# Reading a nanobody interface, mutation by mutation

The starting design is a 117-residue nanobody set against the strands and neighbouring loops of a T9SS type A sorting domain-containing protein from an Ignavibacteria bacterium. All structures and effects on binding here are computed, not measured.

Target: MTSGIYSYRLKQIDINGNFQYFNFNNDVSIGIPSKFEVYQNYPNPFNPSTKISFDLPIDGNVNVTVFDLSGKEIVKLINDVKTAGYYTIDFNASNLSSGIYFYRIIAGNFTATKKMTLIK

Starting design: DVQLVESGGGVVQPGGSLRLSCVASGYTFIISIMGWYRQAPGKEREKVAHIFRSGRTEYADSAKGRFTISRDESKNTVYLQMNSLRPEDTAAYYCRALPRGRHDDYWGQGTLVTVSS

A model of the two together, with the target as the first chain:
Amino acid sequence: MTSGIYSYRLKQIDINGNFQYFNFNNDVSIGIPSKFEVYQNYPNPFNPSTKISFDLPIDGNVNVTVFDLSGKEIVKLINDVKTAGYYTIDFNASNLSSGIYFYRIIAGNFTATKKMTLIK
Amino acid sequence: DVQLVESGGGVVQPGGSLRLSCVASGYTFIISIMGWYRQAPGKEREKVAHIFRSGRTEYADSAKGRFTISRDESKNTVYLQMNSLRPEDTAAYYCRALPRGRHDDYWGQGTLVTVSS
Repeated sequence: MTSGIYSYRLKQIDINGNFQYFNFNNDVSIGIPSKFEVYQNYPNPFNPSTKISFDLPIDGNVNVTVFDLSGKEIVKLINDVKTAGYYTIDFNASNLSSGIYFYRIIAGNFTATKKMTLIK
Repeated sequence: DVQLVESGGGVVQPGGSLRLSCVASGYTFIISIMGWYRQAPGKEREKVAHIFRSGRTEYADSAKGRFTISRDESKNTVYLQMNSLRPEDTAAYYCRALPRGRHDDYWGQGTLVTVSS
């Protein structure tokens, strides 16, 4: 049963003209994810927008940060408390140069980093 | 729709205490996280405390040892007990609720706290 996910989806519609659909990672997604997982952004390469998705198995603080090739922080996409669930965030790189960037997700003791390619 | 109504703000002397309350209503889903935030004039809103459905609590460094967050599930209410108040604690205090498994969160309209002699 996906009752939590079902209720969640209906609630999305009431955001002030802006809405998001929750990302379902598989056909048999029931309840809360069982483990932390960070997915490759899509599209990749991207121009200028992409989606970054991750699974959060427990409530807690989440940091999602984009770095350039030199390791310099470009932007914090999330730095906040989140409930356990499935997340997709939009990243717009209109103000960045073409190149290789990294996104790192930290959630409690979990950490993962992925590469993404901006081609304008 | 979820409604969050804060109360308990007011004017107190330095060293005084206040207890803020936030009553949540109008929802049919589970609220996994509740918390308190504050915003002083000219500053950004900042975390004060969170309480998780498990009973786990988290505090900003500025609140540790002085403030206590608690939850009464039978009344759908979260509290912030604020002790040893300082002028730096003067702000509007906002209640926040995060539903399980959603991106959206809910905020109250705020209650004013003024700490001055």

Numbering is sequential along each chain. Target residues are labelled as such; all others are the nanobody's.

Ile33 (CDR1), His50 and Phe52 (CDR2) and Leu98 (CDR3) gather around target Val81. Ile33 and Phe52 also lie against target Asp59, and Ser32 and Ile33 against target Thr83. Hydrogen bonds join Arg56 to the backbone of target Asp59, Glu58 to target Asn61, and the Pro99 backbone to target Thr83. Arg96 forms a salt bridge with target Asp80, while Arg100 rests on target Ile32 and His103 on target Tyr87.

This design is the first lead, and each step modifies the current lead.

## Step 1

What does p.His50Tyr + p.Phe52Glu + p.Arg100Val do?

Prediction: a large loss. No reliable pose emerges. Glutamate replaces a ring covering target Val81 and would bring negative charge near target Asp59, a plausible cause, though the other mutations also alter contact residues.

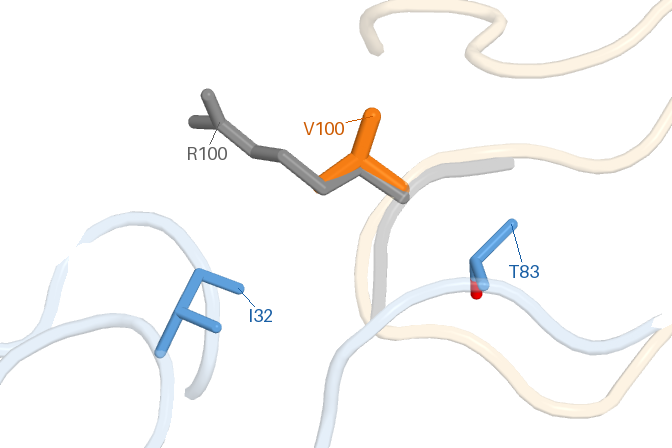
p.Arg100Val on the earlier pose near target Ile32 and Thr83, with the old side chain gray, the new orange and the target blue. Each close-up shows one of several predicted models, with close polar atoms joined by dashes; the text goes by what most predictions agree on, which may be fewer bonds.

## Step 2

How does CDR3 take p.Gly101Ala + p.Arg102Met + p.His103Glu?

Prediction: binding is impaired. The pose moves, and Ala101 gains a backbone hydrogen bond to target Thr83, which Met102 only grazes. Glu103 loses histidine's packing on target Tyr87, perhaps the greater cost.

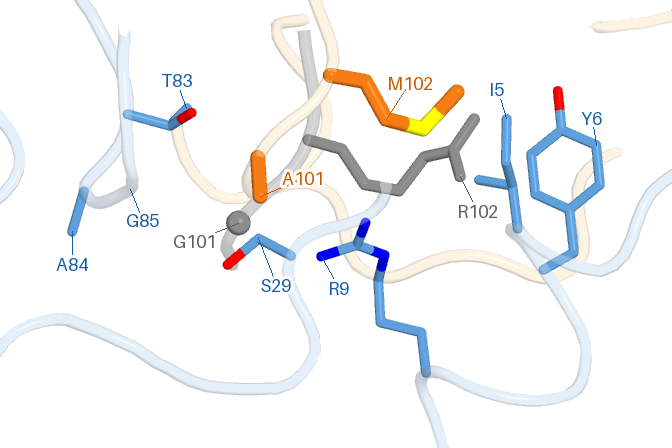
p.Gly101Ala + p.Arg102Met with target Thr83, Ala84 and Gly85.

## Step 3

What follows from p.His50Asp + p.Gly101Pro?

Prediction: the effect is negative. Short, charged Asp50 scarcely reaches target Val81, and Pro101 merely brushes the target. The nanobody shifts, breaking the Pro99 hydrogen bond and bringing Asp105 near the like-charged target Asp80.

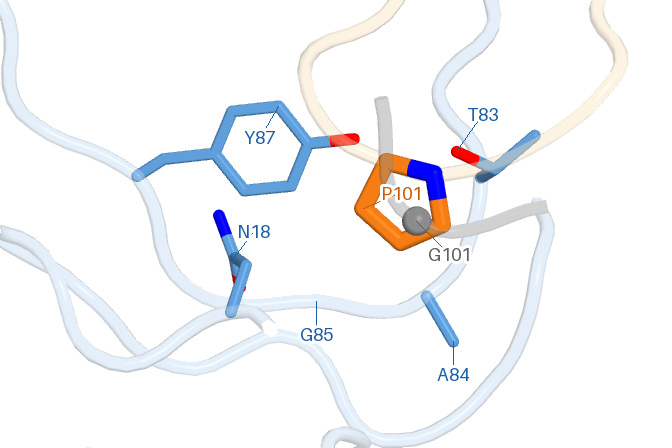
p.Gly101Pro on the new pose, with target Thr83, Ala84, Gly85 and Tyr87.

## Step 4

And p.Ile33Trp + p.Phe52Leu + p.Asp104Ala?

Prediction: strongly deleterious. The model finds no convincing placement. Asp104 has no stable contact to lose, so suspicion falls on the reshaped pair over target Val81: much bulkier at 33, no longer aromatic at 52.

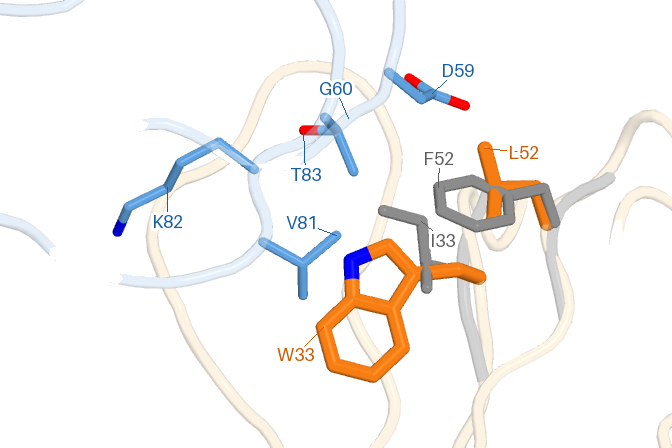
p.Ile33Trp + p.Phe52Leu on the earlier pose, with target Asp59, Val81 and Thr83.

## Step 5

What about p.Arg96Lys + p.Arg100Tyr + p.Arg102Leu?

Prediction: a large loss, with no dependable pose. Lysine keeps the charge at 96 but may not reproduce arginine's reach to target Asp80. The other two mutations remove positive charge from CDR3, so blame cannot be assigned.

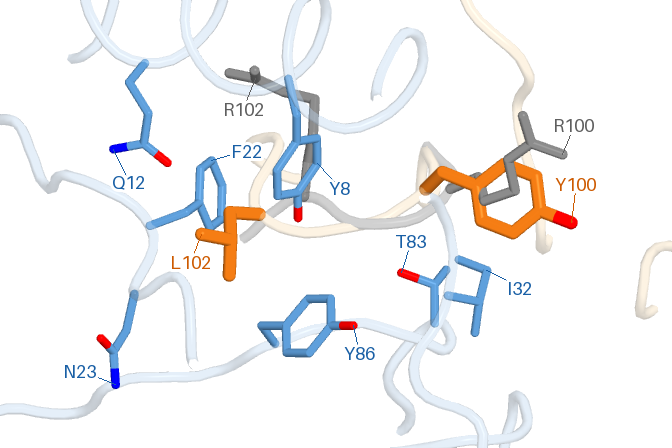
p.Arg100Tyr + p.Arg102Leu on the earlier pose, with target residues including Ile32, Thr83 and Tyr86.

## Step 6

Does p.Arg56Gln + p.Asp104Ala change anything?

Prediction: neutral, so the lead stays. The pose shifts and Gln56 lets go of the backbone of target Asp59, suggesting that this hydrogen bond is dispensable. Position 104 has no lasting contact either way.

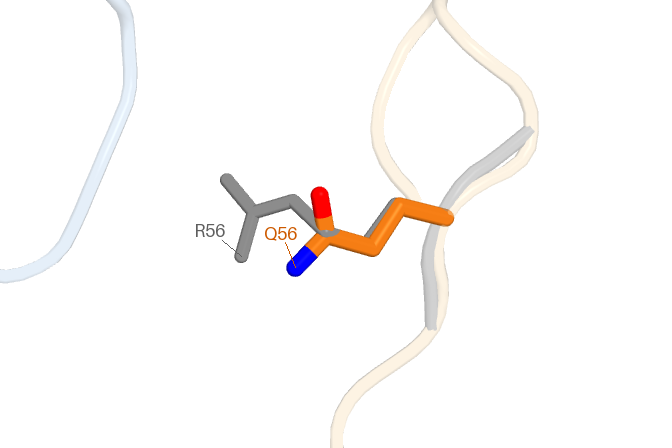
p.Arg56Gln on the new pose, with no target residue close enough to draw.

## Step 7

How does p.Ser32Leu + p.Phe52Leu + p.Arg102Met fare?

Prediction: binding is severely impaired. No trustworthy pose remains. Leucine may crowd the space serine fills beside target Thr83, and Leu52 recurs from step 4, though neither is tested alone.

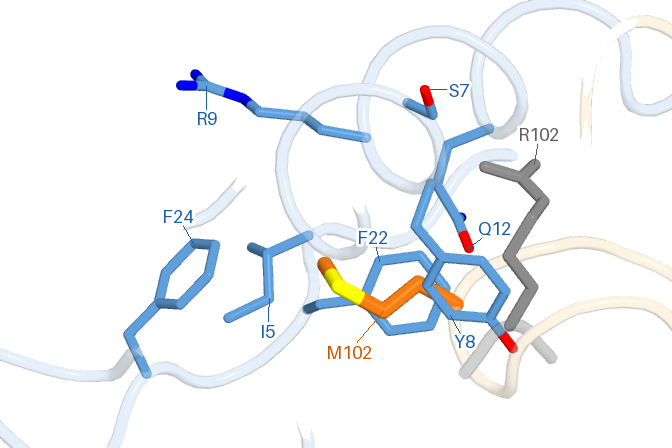
p.Arg102Met on the earlier pose, with target residues including Tyr8, Arg9 and Phe22.

## Step 8

What comes of p.Leu98Val + p.His103Tyr?

Prediction: a loss. The shorter Val98 only skims target Val81, and Tyr103, although aromatic, does not hold target Tyr87. As in step 3, the pose moves, the Pro99 hydrogen bond goes and Asp105 approaches target Asp80.

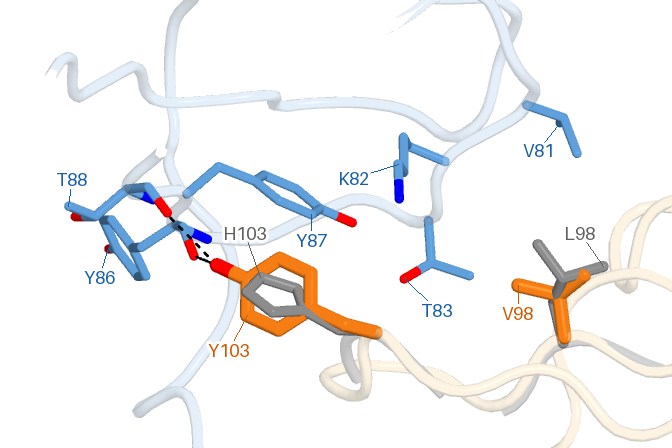
p.Leu98Val + p.His103Tyr on the new pose, with target Val81, Thr83 and Tyr87.

## Step 9

Where does p.Arg56Lys + p.Pro99Gly + p.Gly101Ala take us?

Prediction: no appreciable change, and the lead is kept. Gly99 preserves the backbone bond to target Thr83, while Lys56 and Ala101 hold no steady contact. In the shifted pose, a new salt bridge from Arg100 to target Asp59 may offset the packing lost by Ser32 and His103.

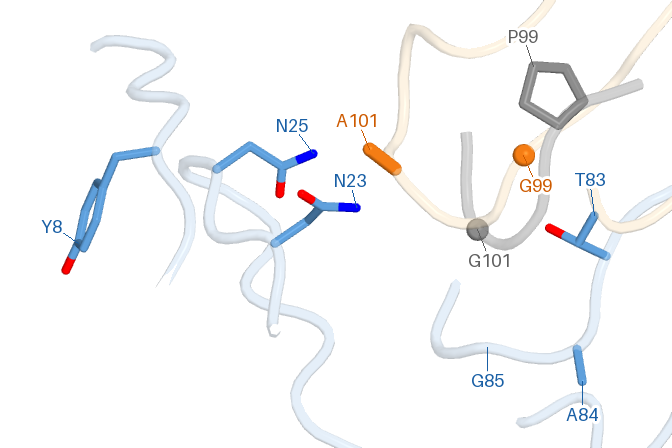
p.Pro99Gly + p.Gly101Ala with target Thr83, Ala84 and Gly85.

## Step 10

What is the effect of p.Tyr27Met + p.Ile30Leu + p.Pro99Ala?

Prediction: a gain, and this becomes the current lead. Positions 27 and 30 make no stable contact before or after, and Ala99 gives up the bond to target Thr83, so the benefit seems indirect. The nanobody resettles: Ser32 trades its packing for a hydrogen bond to target Asp59, while Arg100 forms a salt bridge with that aspartate and lies against target Thr83.

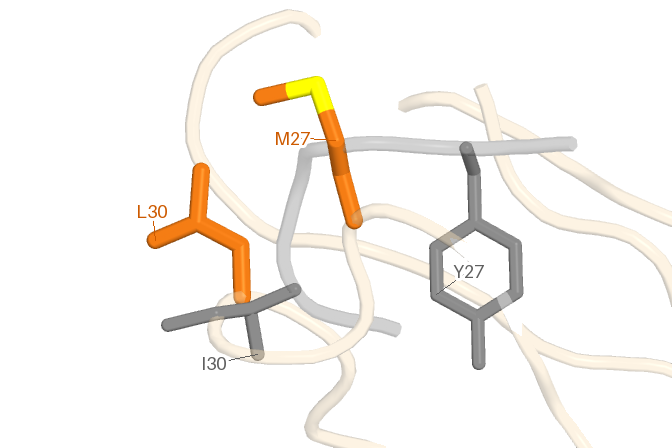
p.Tyr27Met + p.Ile30Leu, with no target residue close enough to draw.

## Step 11

What happens with p.Ile33Val + p.Arg96Gln + p.Ala99Pro?

Prediction: the effect is strongly negative. Val33, one carbon shorter, loses target Val81 and Thr83, and uncharged Gln96 loses target Asp80. The pose shifts, and Glu58 and Arg100 lose their polar links. Pro99's restored bond does not compensate, nor do new ones from Tyr37 to target Asp80 and Lys47 to target Asn61.

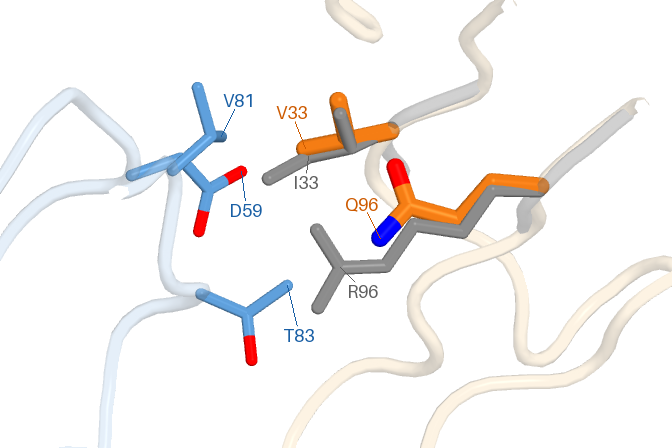
p.Ile33Val + p.Arg96Gln on the new pose, with target Asp59, Val81 and Thr83.

## Step 12

How does CDR1 take p.Ser32Asp + p.Ile33Tyr?

Prediction: a large loss. No credible pose is found. Aspartate would face target Asp59 with a like charge where serine offers a hydrogen bond, and tyrosine may not fit isoleucine's space.

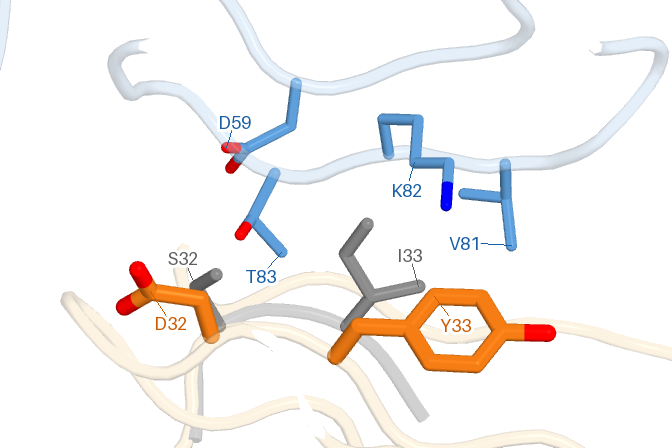
p.Ser32Asp + p.Ile33Tyr with target Asp59, Val81 and Thr83.

## Step 13

And p.Ser32Asp + p.Phe52Tyr + p.Arg100Lys?

Prediction: deleterious. Lys100 keeps the salt bridge, but Asp32 sits close to target Asp59, probably repelling it. Tyr52 slides from target Val81 to target Gly60. In the altered pose, His103 loses the lead's hydrogen bonds to target Thr83 and the backbone of target Tyr86, and its packing on target Gly85.

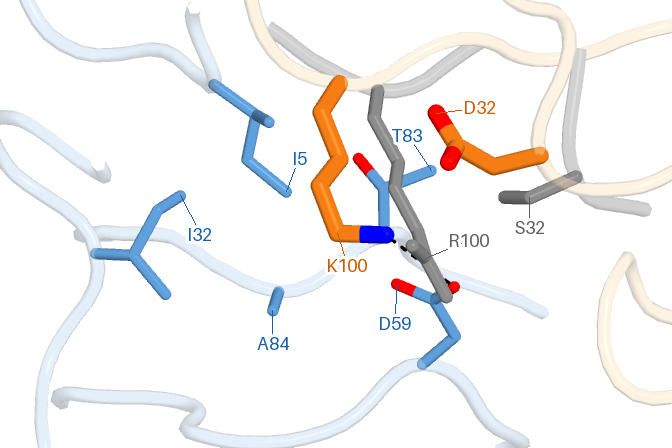
p.Ser32Asp + p.Arg100Lys with target Ile32, Asp59, Thr83 and Ala84.

## Step 14

What does p.Ile33Phe + p.Phe52Thr + p.Ala99Asp bring?

Prediction: binding is greatly impaired, and no pose can be trusted. Moving the aromatic ring from 52 to 33 probably spoils the fit around target Val81, though Asp99 also adds an acid near an acidic surface.

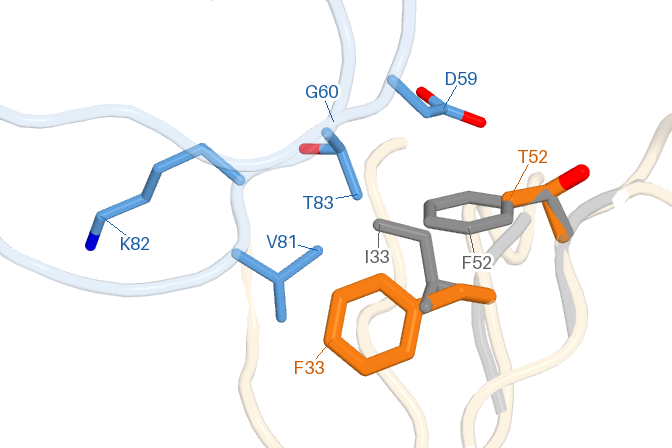
p.Ile33Phe + p.Phe52Thr on the earlier pose, with target Asp59, Val81 and Thr83.

## Step 15

What results from p.Phe29Ser + p.Ala99Thr?

Prediction: binding improves, making this the current lead. With a shift in pose, Thr99 regains the backbone hydrogen bond to target Thr83 while the links to target Asp59 survive. That combination may explain the gain, although Ser29, which like phenylalanine has no stable contact, could help indirectly.

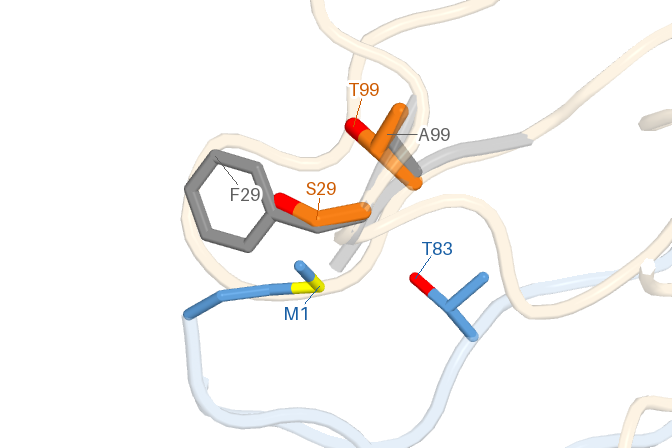
p.Phe29Ser + p.Ala99Thr on the new pose, with target Met1 and Thr83.

## Step 16

What about p.Ser29Asp + p.Leu30Asp?

Prediction: essentially neutral, so the lead stands. Neither position engages the target steadily, which probably explains why two acids are tolerated here. Only the packing of His103 on target Gly85 disappears.

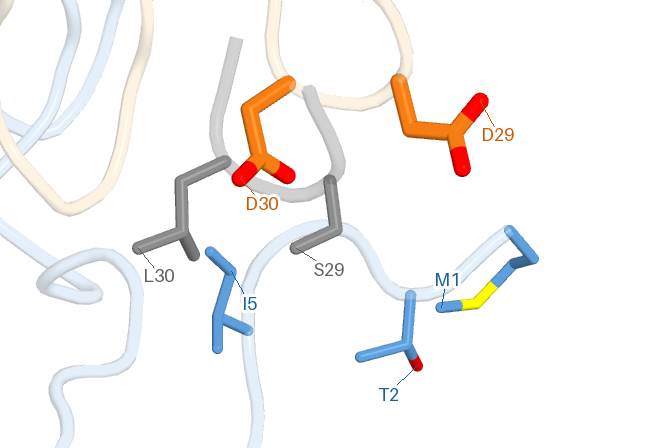
p.Ser29Asp + p.Leu30Asp with target Met1, Thr2 and Ile5.

## Step 17

How does p.Ser32Gln + p.Ile33Leu + p.Glu58Ser fare?

Prediction: strongly deleterious, leaving no reliable pose. Glutamine is longer than the serine bonded to target Asp59, leucine branches differently from isoleucine, and Ser58 may fall short of target Asn61. Any of these could contribute.

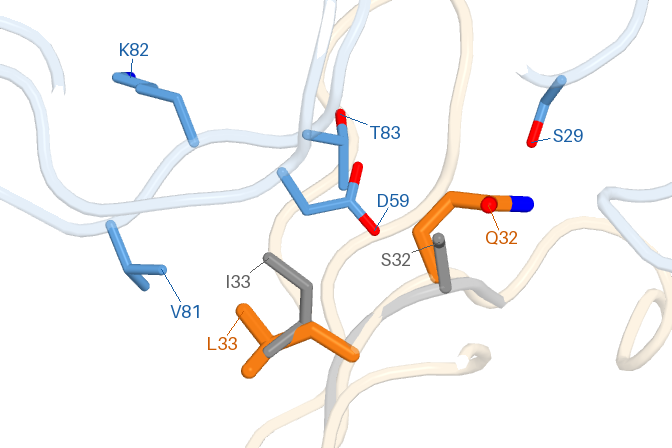
p.Ser32Gln + p.Ile33Leu on the earlier pose, with target Asp59, Val81 and Thr83.

## Step 18

What follows from p.Leu30Ile + p.Phe52Met + p.Arg100Gln?

Prediction: a large loss. The pose moves, and flexible Met52 only brushes the surface that phenylalanine covers. Uncharged Gln100 forfeits the salt bridge to target Asp59 and hardly reaches target Ile32. Position 30 stays out of contact.

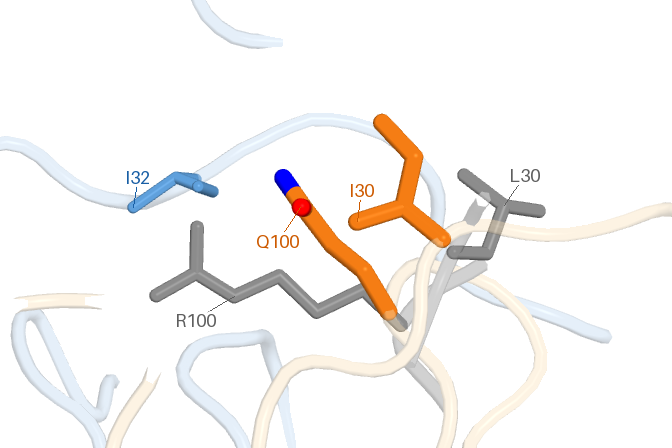
p.Leu30Ile + p.Arg100Gln on the new pose, with target Ile32.

## What the target asks for

The best design comes from step 15 and carries p.Tyr27Met + p.Phe29Ser + p.Ile30Leu + p.Pro99Thr. It shows a large predicted gain over the start, with moderate confidence in the modelled interface.

Final design: DVQLVESGGGVVQPGGSLRLSCVASGMTSLISIMGWYRQAPGKEREKVAHIFRSGRTEYADSAKGRFTISRDESKNTVYLQMNSLRPEDTAAYYCRALTRGRHDDYWGQGTLVTVSS

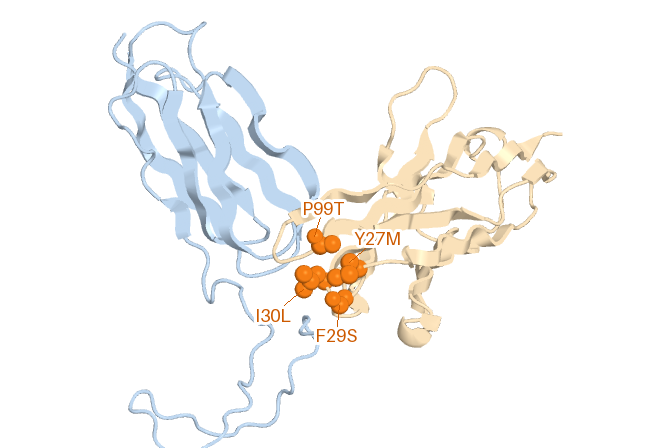
The final complex, target pale blue and nanobody pale orange, with side chains that differ from the start as orange spheres.

Because mutations come in groups, preferences at single positions are inferences. The predictions favor keeping Ile33, His50, Phe52 and Leu98 closely fitted around target Val81. Every variant changing Ile33 or Phe52 is predicted to impair binding, even with similar side chains.

Around this core, they favor complementing the target's acids: Arg96 for target Asp80, and both a small hydrogen-bond donor at 32 and a long cation at 100 for target Asp59. Glu58 bonds to target Asn61, the Thr99 backbone to target Thr83, and His103 to target Thr83, Tyr86 and Tyr87. Positions 29, 30, 56 and 104 appear more tolerant.

The predictions argue against bulky rings at 33, shorter side chains over target Val81, and new acids facing target Asp59, although Asp105 sits near target Asp80 even in the best design. What they favor is an intact core, with changes at its edge that let the existing polar groups find partners.